# Shaping a minibinder for polyhydroxyalkanoic acid synthase

The target is a sequence from a Myxococcia polyhydroxyalkanoic acid synthase: MADIVLNRTHAFPLDIAKAKMARMVESFKNKNPGFVDNVSWAEDGCSAAATGKMFDSRFKVSESTFGVEVDLKGFAAKLAKGMAQSRLERTVAEEFPV

The starting binder is a 79-residue helical minibinder: SEEEELEELLEELEKFSAEQLIEIVAEFKELVEYVFEAEFKAKMMRILERLLEAVEKNGGEYAEPLKKAVRKMMKEVAQ

Predicted structure:
């Protein structure tokens, strides 16, 4: 069970939704250059993993859904869960509004 | 509730040993470097204040260097 789980439905064409997810992941990496150690992408562009010392995350998008799960590593990261979740919710809402 | 969950975790800080607090302070040093948003400063300060109290109570022979590290982080967050 992940520490943070966000799921949304969307009505975008898949190629658009994939681009939105890619923009989201790249923006997170660029805004936090020392925090993200690795980003890996599935060949079809429909899932990604972004990882670092204090978190592991898994993004996925389908024809009608977007989802992200985050595991927080360490006690300090778990204390910051609410702040991390708020930032993620805002980022997700910008690309995938309800 | 989210506030109840946070308070439960903060209460767990009071139970950590000096050795555990050394590790937690090191984790916070990493975390604070990447907290850049003004809306989170007050919450981070609250957490660091509770960490300072835990270090003061349970830091043992490491209390003074740990308190110094936590206060430095608090100063950085306040800016």
């Amino acid at each position: 069970m992940a520490d943070i789980v966000l799921n949304r439905t969307h009505a975008f064409p898949l190629d658009i939704a994939k681009a939105k997810m890619a923009r989201m992941v790249e923006s997170f990496k660029n805004k936090n250059p020392g925090f993200v150690d690795n980003v890996s992408w599935a060949e079809d562009g429909c899932s990604a993993a972004a990882t670092g010392k204090m978190f592991d995350s898994r993004f996925k998008v389908s024809e009608s859904t977007f989802g992200v799960e985050v595991d927080l590593k360490g006690f300090a990261a778990k204390l910051a869960k609410g702040m991390a979740q708020s930032r993620l919710e805002r980022t997700v809402a910008e690309e995938f509004p309800v | 509730s989210e506030e109840e969950e946070l308070e439960e975790l903060l209460e767990e800080l009071e139970k950590f040993s000096a050795e555990q607090l050394i590790e937690i302070v090191a984790e916070f040093k990493e975390l604070v470097e990447y907290v850049f948003e003004a809306e989170f400063k007050a919450k981070m300060m609250r957490i660091l204040e509770r960490l300072l109290e835990a270090v003061e109570k349970n830091g043992g022979e490491y209390a003074e260097p740990l308190k110094k590290a936590v206060r430095k982080m608090m100063k950085e967050v306040a800016q």

The site centres on the target's helical stretch from F75 to R90, flanked by loop residues including F35, K53 and M54. Target F75, A76, L79 and M83 offer nonpolar surface to the binder's first three helices, while target R87 and R90 offer positive charge.

All structures and binding effects described here come from computational prediction, not laboratory measurement. Each design makes substitutions in the working design, the best binder so far, and is compared with it. Because substitutions come in groups, their individual roles can only be inferred.

## Design 1

E30→I, Y34→N and F36→P give what is predicted to be a worse binder. In helix 2, I30 gains packing against target F35 and M54, and N34 still touches target F35. Loop residue P36 loses a glancing contact with target N32. Asparagine may be a poor replacement for a ring beside phenylalanine, and proline may constrain the loop. The starting binder remains the working design.

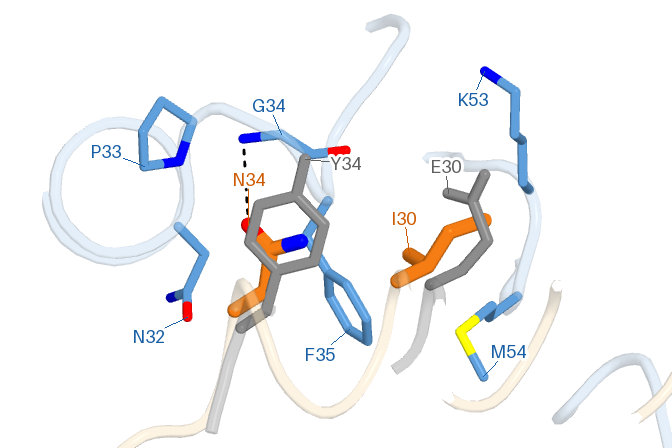
Y34→N and E30→I near target F35, K53 and M54, with old side chains gray, new ones orange and target residues blue. Each close-up shows one of several predicted models, with close polar atoms joined by dashes; the text goes by what most predictions agree on, which may be fewer bonds.

## Design 2

With Y34→K, F36→I and F40→L, predicted binding is much worsened. No reliable bound arrangement emerges, so the new contacts are unknown. Previously Y34 lay against target F35, and F40, in helix 3, against target M83 and S86. Removing these aromatic surfaces may cost too much packing. The working design stays.

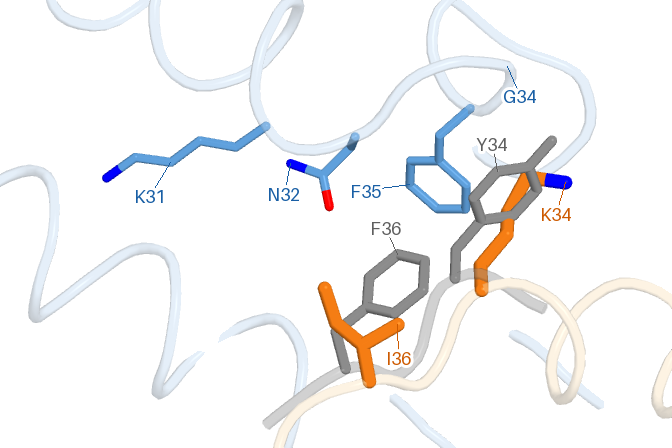
Y34→K and F36→I with target K31, N32, G34 and F35.

## Design 3

E2→Q, L9→K and Y34→F move predicted binding upward. F34, lacking tyrosine's hydroxyl, adds target G34 to its contact with target F35, suggesting a nonpolar group suits this loop. In helix 1, K9 gives up target K78 but keeps target F75 and L79, presumably through its hydrocarbon stem. Q2 only grazes the target. This becomes the working design.

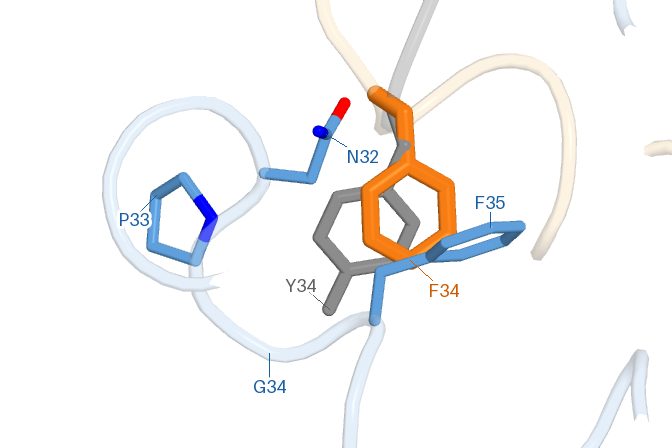
Y34→F beside target N32, P33, G34 and F35.

## Design 4

Carrying L13→Q, I24→V and E39→D, the binder is expected to hold the target far more loosely. V24 still meets target F75, and D39 keeps the salt bridge to target R90. Polar Q13, however, leaves target F75, while binder E12 and L10 lose target F75 and L79 respectively. Helix 1's hydrophobic face appears disrupted. The substitutions are dropped.

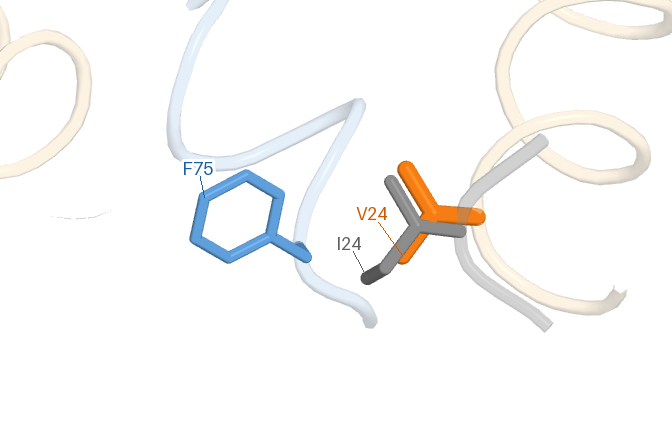
I24→V beside target F75.

## Design 5

The binder is altered by I24→W, L31→V and E37→W, and its modelled grip is greatly loosened. Its placement becomes uncertain. Tryptophan may crowd target F75 where I24 fitted, and cannot replace E37's salt bridge to target R90. Valine has less reach than L31, which touched target M54 and A76. None is kept.

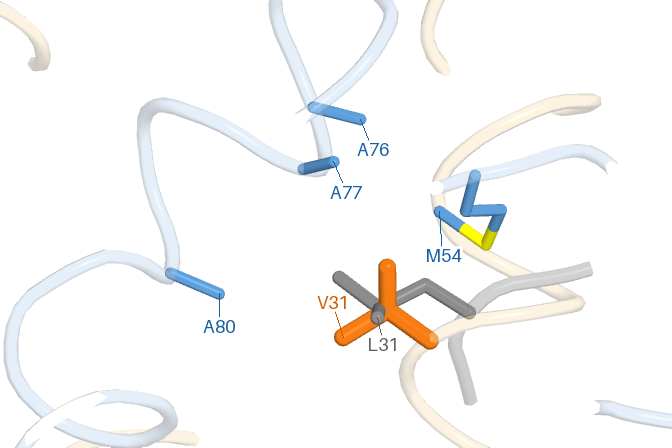
L31→V with target M54, A76, A77 and A80.

## Design 6

E30→F, E39→Q and K43→R yield a poorer binder in the prediction. F30 trades a salt bridge with target K53 for packing on target F35 and M54. Neutral Q39 loses the bridge to target R90, while R43 touches target M83 as lysine did. The added packing apparently fails to repay the lost charge pairs. The working design stands.

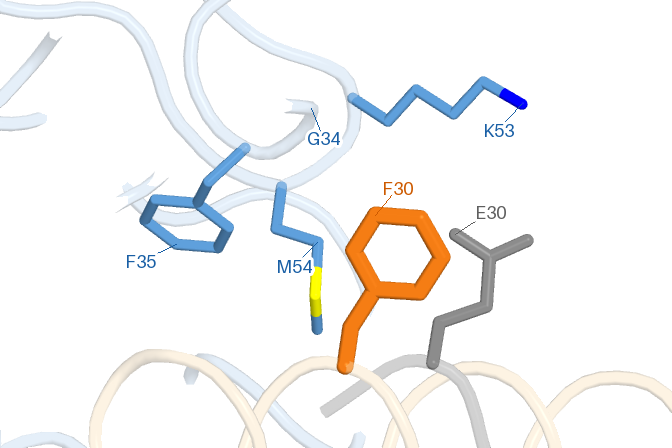
E30→F with target G34, F35, K53 and M54.

## Design 7

For E27→H, F28→V and F34→Q, the computed verdict is much weaker binding, with no dependable docked structure. E27 had hydrogen-bonded to the backbone of target F75 and A76, F28 had covered target A76, and F34 had met the target loop. Changing them together plausibly undermines helix 2. All are discarded.

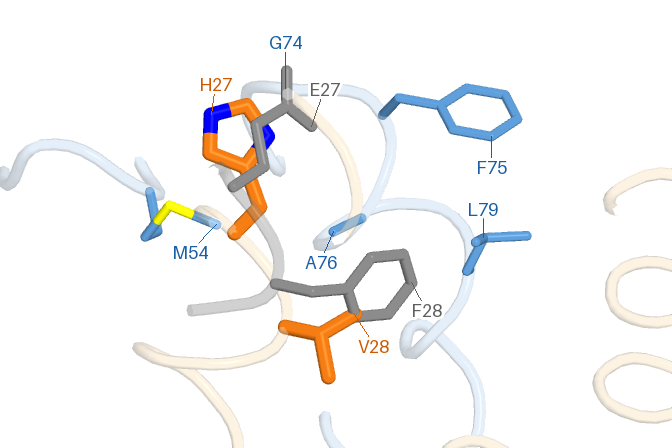
E27→H and F28→V with target M54, G74, F75, A76 and L79.

## Design 8

F16→Y, F28→L and E30→D send predicted binding downward. Each keeps its partner: target F75, A76 and K53 respectively. Nearby, binder E27 slips off target G74 and binder L31 off target A76. Even conservative substitutions may shift how helix 2 sits, though the contacts do not single out a cause. The working design is unchanged.

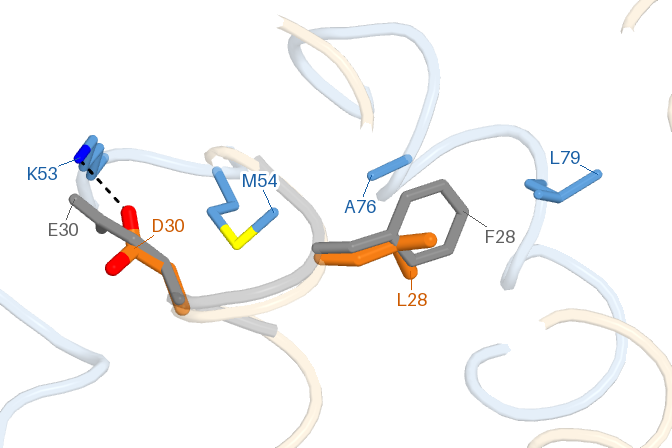
F28→L and E30→D with target K53, M54, A76 and L79.

## Design 9

With F16→Y, I24→Q, F34→H and E37→D in place, the binder is predicted to bind more loosely. Y16 and D37 keep their partners, and Q24 and H34 gain hydrogen bonds to target A76 and R87 respectively. But H34 leaves target G34, binder E27 loses its bond to target F75, and binder E5 its bridge to target K81. Polar groups must shed water to bond, so the gains may be worth little. Nothing carries forward.

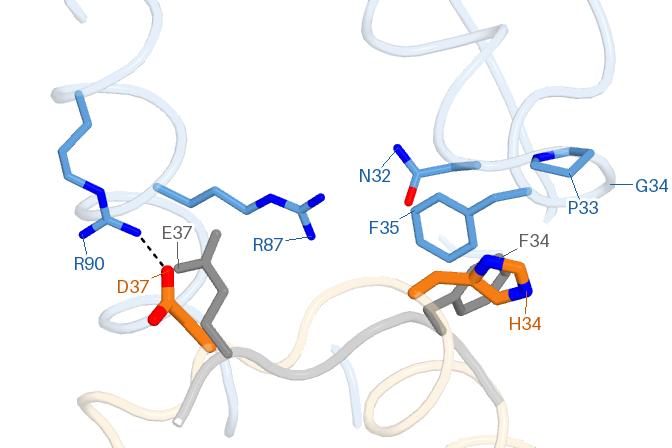
F34→H and E37→D with target N32, P33, G34, F35, R87 and R90.

## Design 10

E30→T, L31→M and F40→A loosen the modelled grip. M31 adds target A80, but T30 swaps the bridge to target K53 for contact with target M54. Small A40 hardly reaches target M83, where phenylalanine covered both M83 and S86, and neighbouring E39 loses target R90. The ring may help seat helix 3. The working design stays.

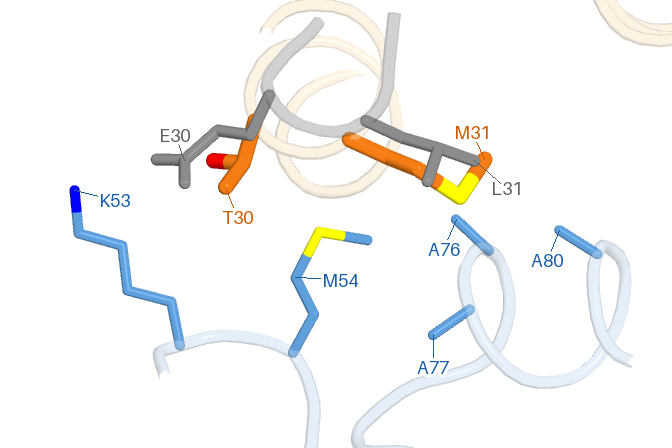
L31→M and E30→T with target K53, M54, A76, A77 and A80.

## Design 11

E5→A, K9→R, L31→F and I47→G make a far worse binder by prediction. R9 reaches target K78, and F31 spreads onto target F35, A77 and A80. Yet A5 loses the bridge to target K81, and G47 loses target L79. Binder E37 switches from target R90 to R87, and E39 also releases R90. Glycine may destabilize helix 3 too, so broader local packing is no guarantee. These substitutions are dropped.

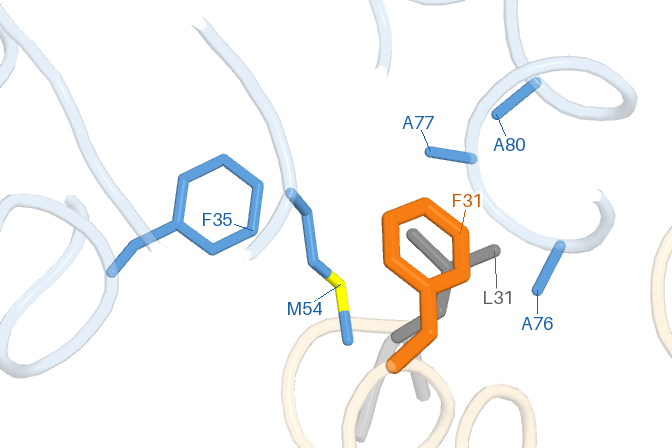
L31→F with target F35, M54, A76, A77 and A80.

## Design 12

Under L6→W, E12→K and F40→Y, computed binding worsens. W6 still rests on target L79, but K12 largely withdraws from target F75, and Y40 keeps target M83 while losing S86. Binder E5's bridge to target K81 also goes. A lysine near this positively charged helix, or the extra bulk, may disturb the fit. None is retained.

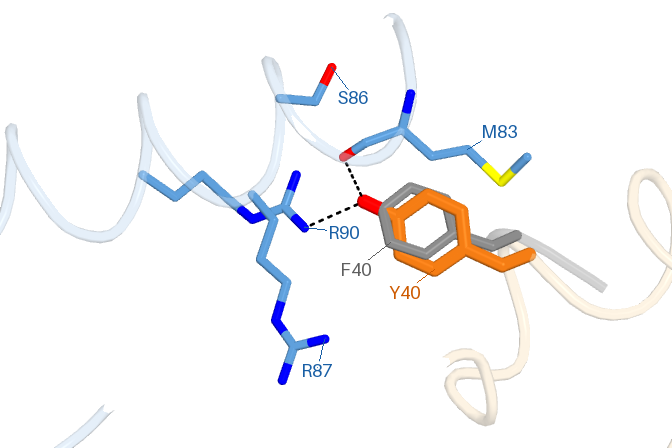
F40→Y with target M83, S86, R87 and R90.

## Design 13

Q2→N, E27→D, F34→A and V35→L shift predicted binding upward. N2 hydrogen-bonds to target Q85. Shorter D27 exchanges the bonds to the target backbone for a salt bridge with target K53 and packing on M54. A34 still touches target F35, so a ring seems unnecessary, and its backbone bonds to target R87. Binder L35 reaches target A84, and E37 adds a bridge to target R87, although I47 loses its packing on target L79. This becomes the working design.

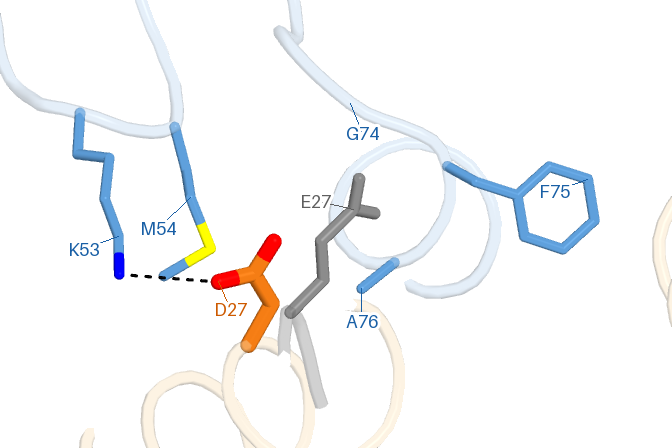
E27→D with target K53, M54, G74, F75 and A76.

## Design 14

Given F28→P, F36→I and F40→W, the binder is expected to bind far more loosely, and its position cannot be trusted. Proline removes the ring that touched target A76 and probably distorts helix 2. Tryptophan may overfill F40's space against target M83, S86 and R87. F36 had no lasting target contact. All are set aside.

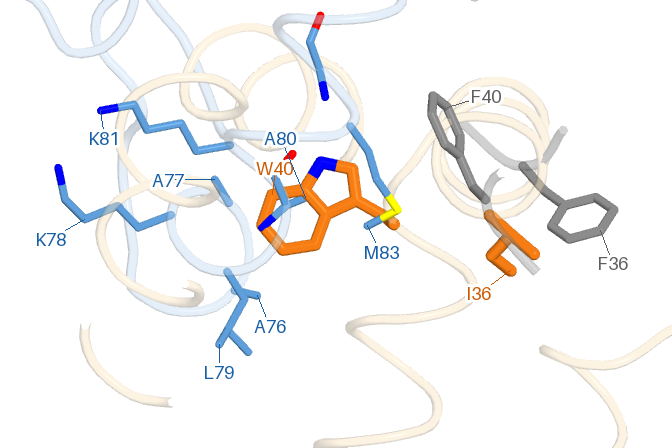
F40→W and F36→I, laid onto the earlier design's pose, with target A76 to K81, M83 and A84.

## Design 15

D27→W, L31→M and E39→Q greatly loosen the predicted grip, leaving no convincing complex. The acids that paired with target K53 and R90 are both gone, a plausible cause. What methionine does in place of L31, against target F35, M54 and A76, cannot be read. The working design stands.

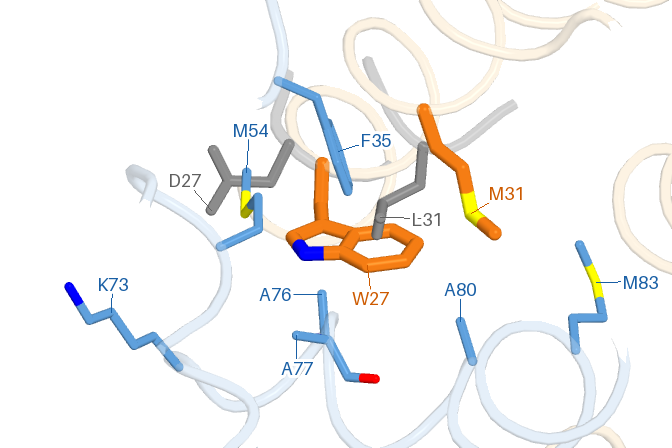
D27→W and L31→M with target residues including F35, M54, K73 and A76.

## Design 16

L31→I, K43→T and K72→E produce a better binder in the model. I31 keeps target M54 and A76 and trades target F35 for A80, perhaps a closer fit for its branched shape. T43 keeps target M83, and binder E39 gains a hydrogen bond to target S86, though F28 eases off target A76. E72, in helix 4, makes no lasting contact. Removing lysines may reduce repulsion from this positive site. This becomes the working design.

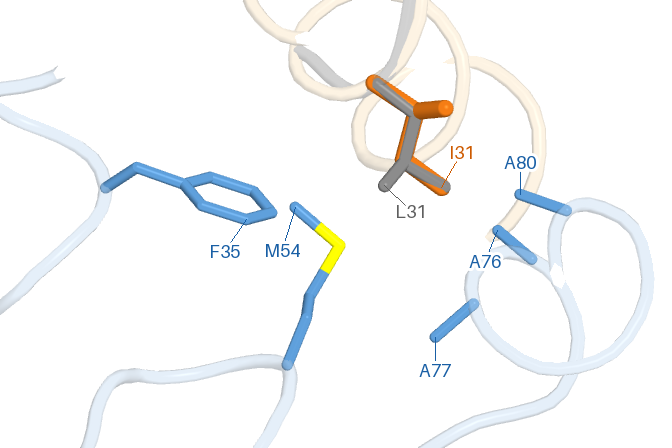
L31→I with target F35, M54, A76, A77 and A80.

## Design 17

With I24→M, F28→Y and I47→R, predicted binding is much worsened, and no binding mode is well supported. I24 had packed against target F75, while F28 only brushed target A76, and I47 target L79 and M83. Those last two may mainly support the binder's core, where a hydroxyl or a charge would be costly. None is kept.

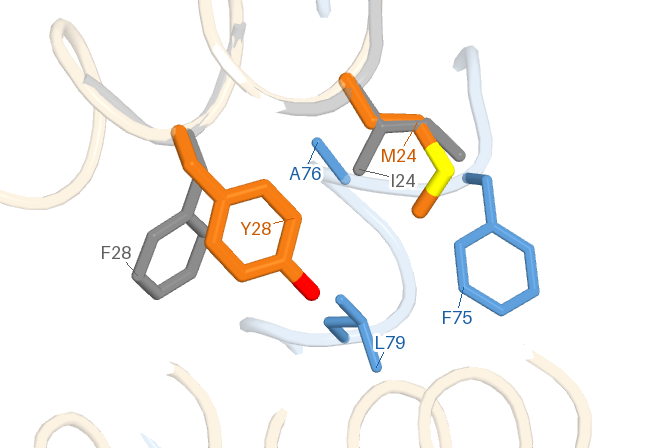
I24→M and F28→Y, laid onto the earlier design's pose, with target F75, A76 and L79.

## Design 18

K9→R, E37→K, F40→D and T43→S drive predicted binding sharply downward. R9 and S43 preserve their predecessors' contacts. K37 loses the bridges to target R87 and R90, which would repel it. D40 keeps target M83 but loses S86 and R87. Charge reversal and the missing ring are the likeliest causes. The working design stays.

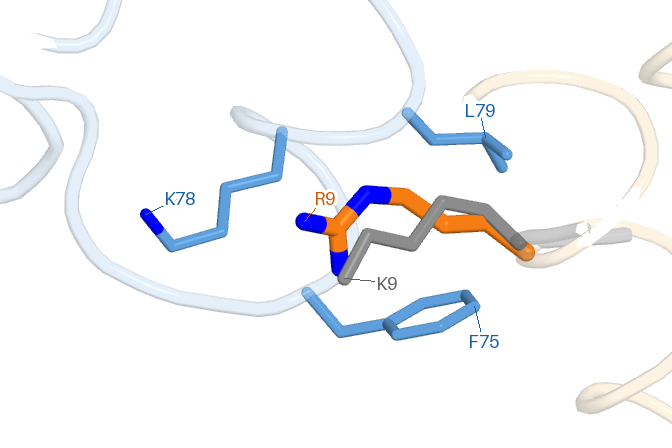
K9→R with target F75, K78 and L79.

## Design 19

Bearing N2→E, L10→M, F36→Y and E37→Q, the binder is predicted to bind more loosely. E2 loses the hydrogen bond to target Q85, M10 scarcely reaches target L79, and Y36 merely grazes target R87, as before. Q37 still touches R87 and hydrogen-bonds to target R90, but a neutral amide cannot form the former salt bridges. These substitutions are dropped.

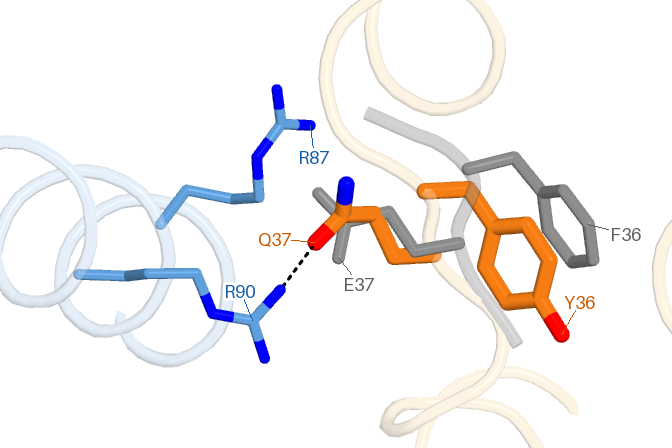
E37→Q and F36→Y with target R87 and R90.

## What this target wants

Design 16 is the overall best, with a confidently modelled interface and predicted binding far better than the start. It carries E2→N, L9→K, E27→D, L31→I, Y34→A, V35→L, K43→T and K72→E.

Its sequence is: SNEEELEEKLEELEKFSAEQLIEIVADFKEIVEALFEAEFKATMMRILERLLEAVEKNGGEYAEPLKKAVREMMKEVAQ

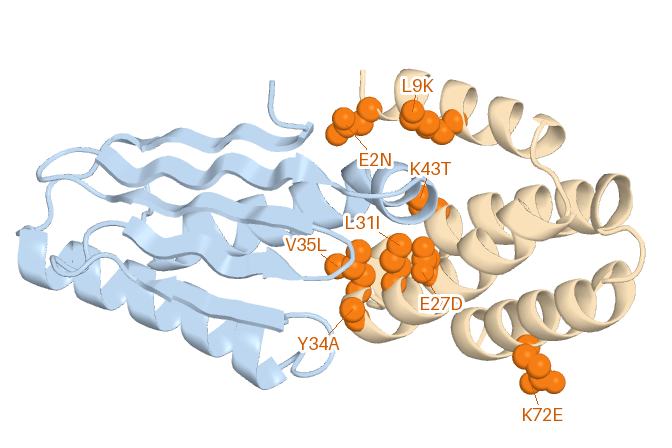
The final complex, with the target pale blue, the binder pale orange and side chains that differ from the start as orange spheres.

The predictions favor a nonpolar centre. Binder L13, F16 and I24 surround target F75, and binder L6 and L10 cover target L79. Binder I31 fits against target M54, A76 and A80, while binder F40, T43 and M44 cover target M83. Binder position 34 does best with nonpolar side chains, even alanine, beside L35 reaching target A84.

Around that centre, they favor acids facing the target's positive charges: binder E5 for target K81, D27 and E30 for target K53, E37 for target R87 and R90, and E39 for target R90. Binder N2 adds a hydrogen bond to target Q85.

The predictions argue against removing those charges, placing polar side chains at binder positions 13 or 34, and putting proline or glycine within the helices. Every design replacing binder I24, F28 or F40 also fares worse, though always alongside other substitutions. Extra bulk is best avoided where it gains contacts at the expense of the surrounding salt bridges.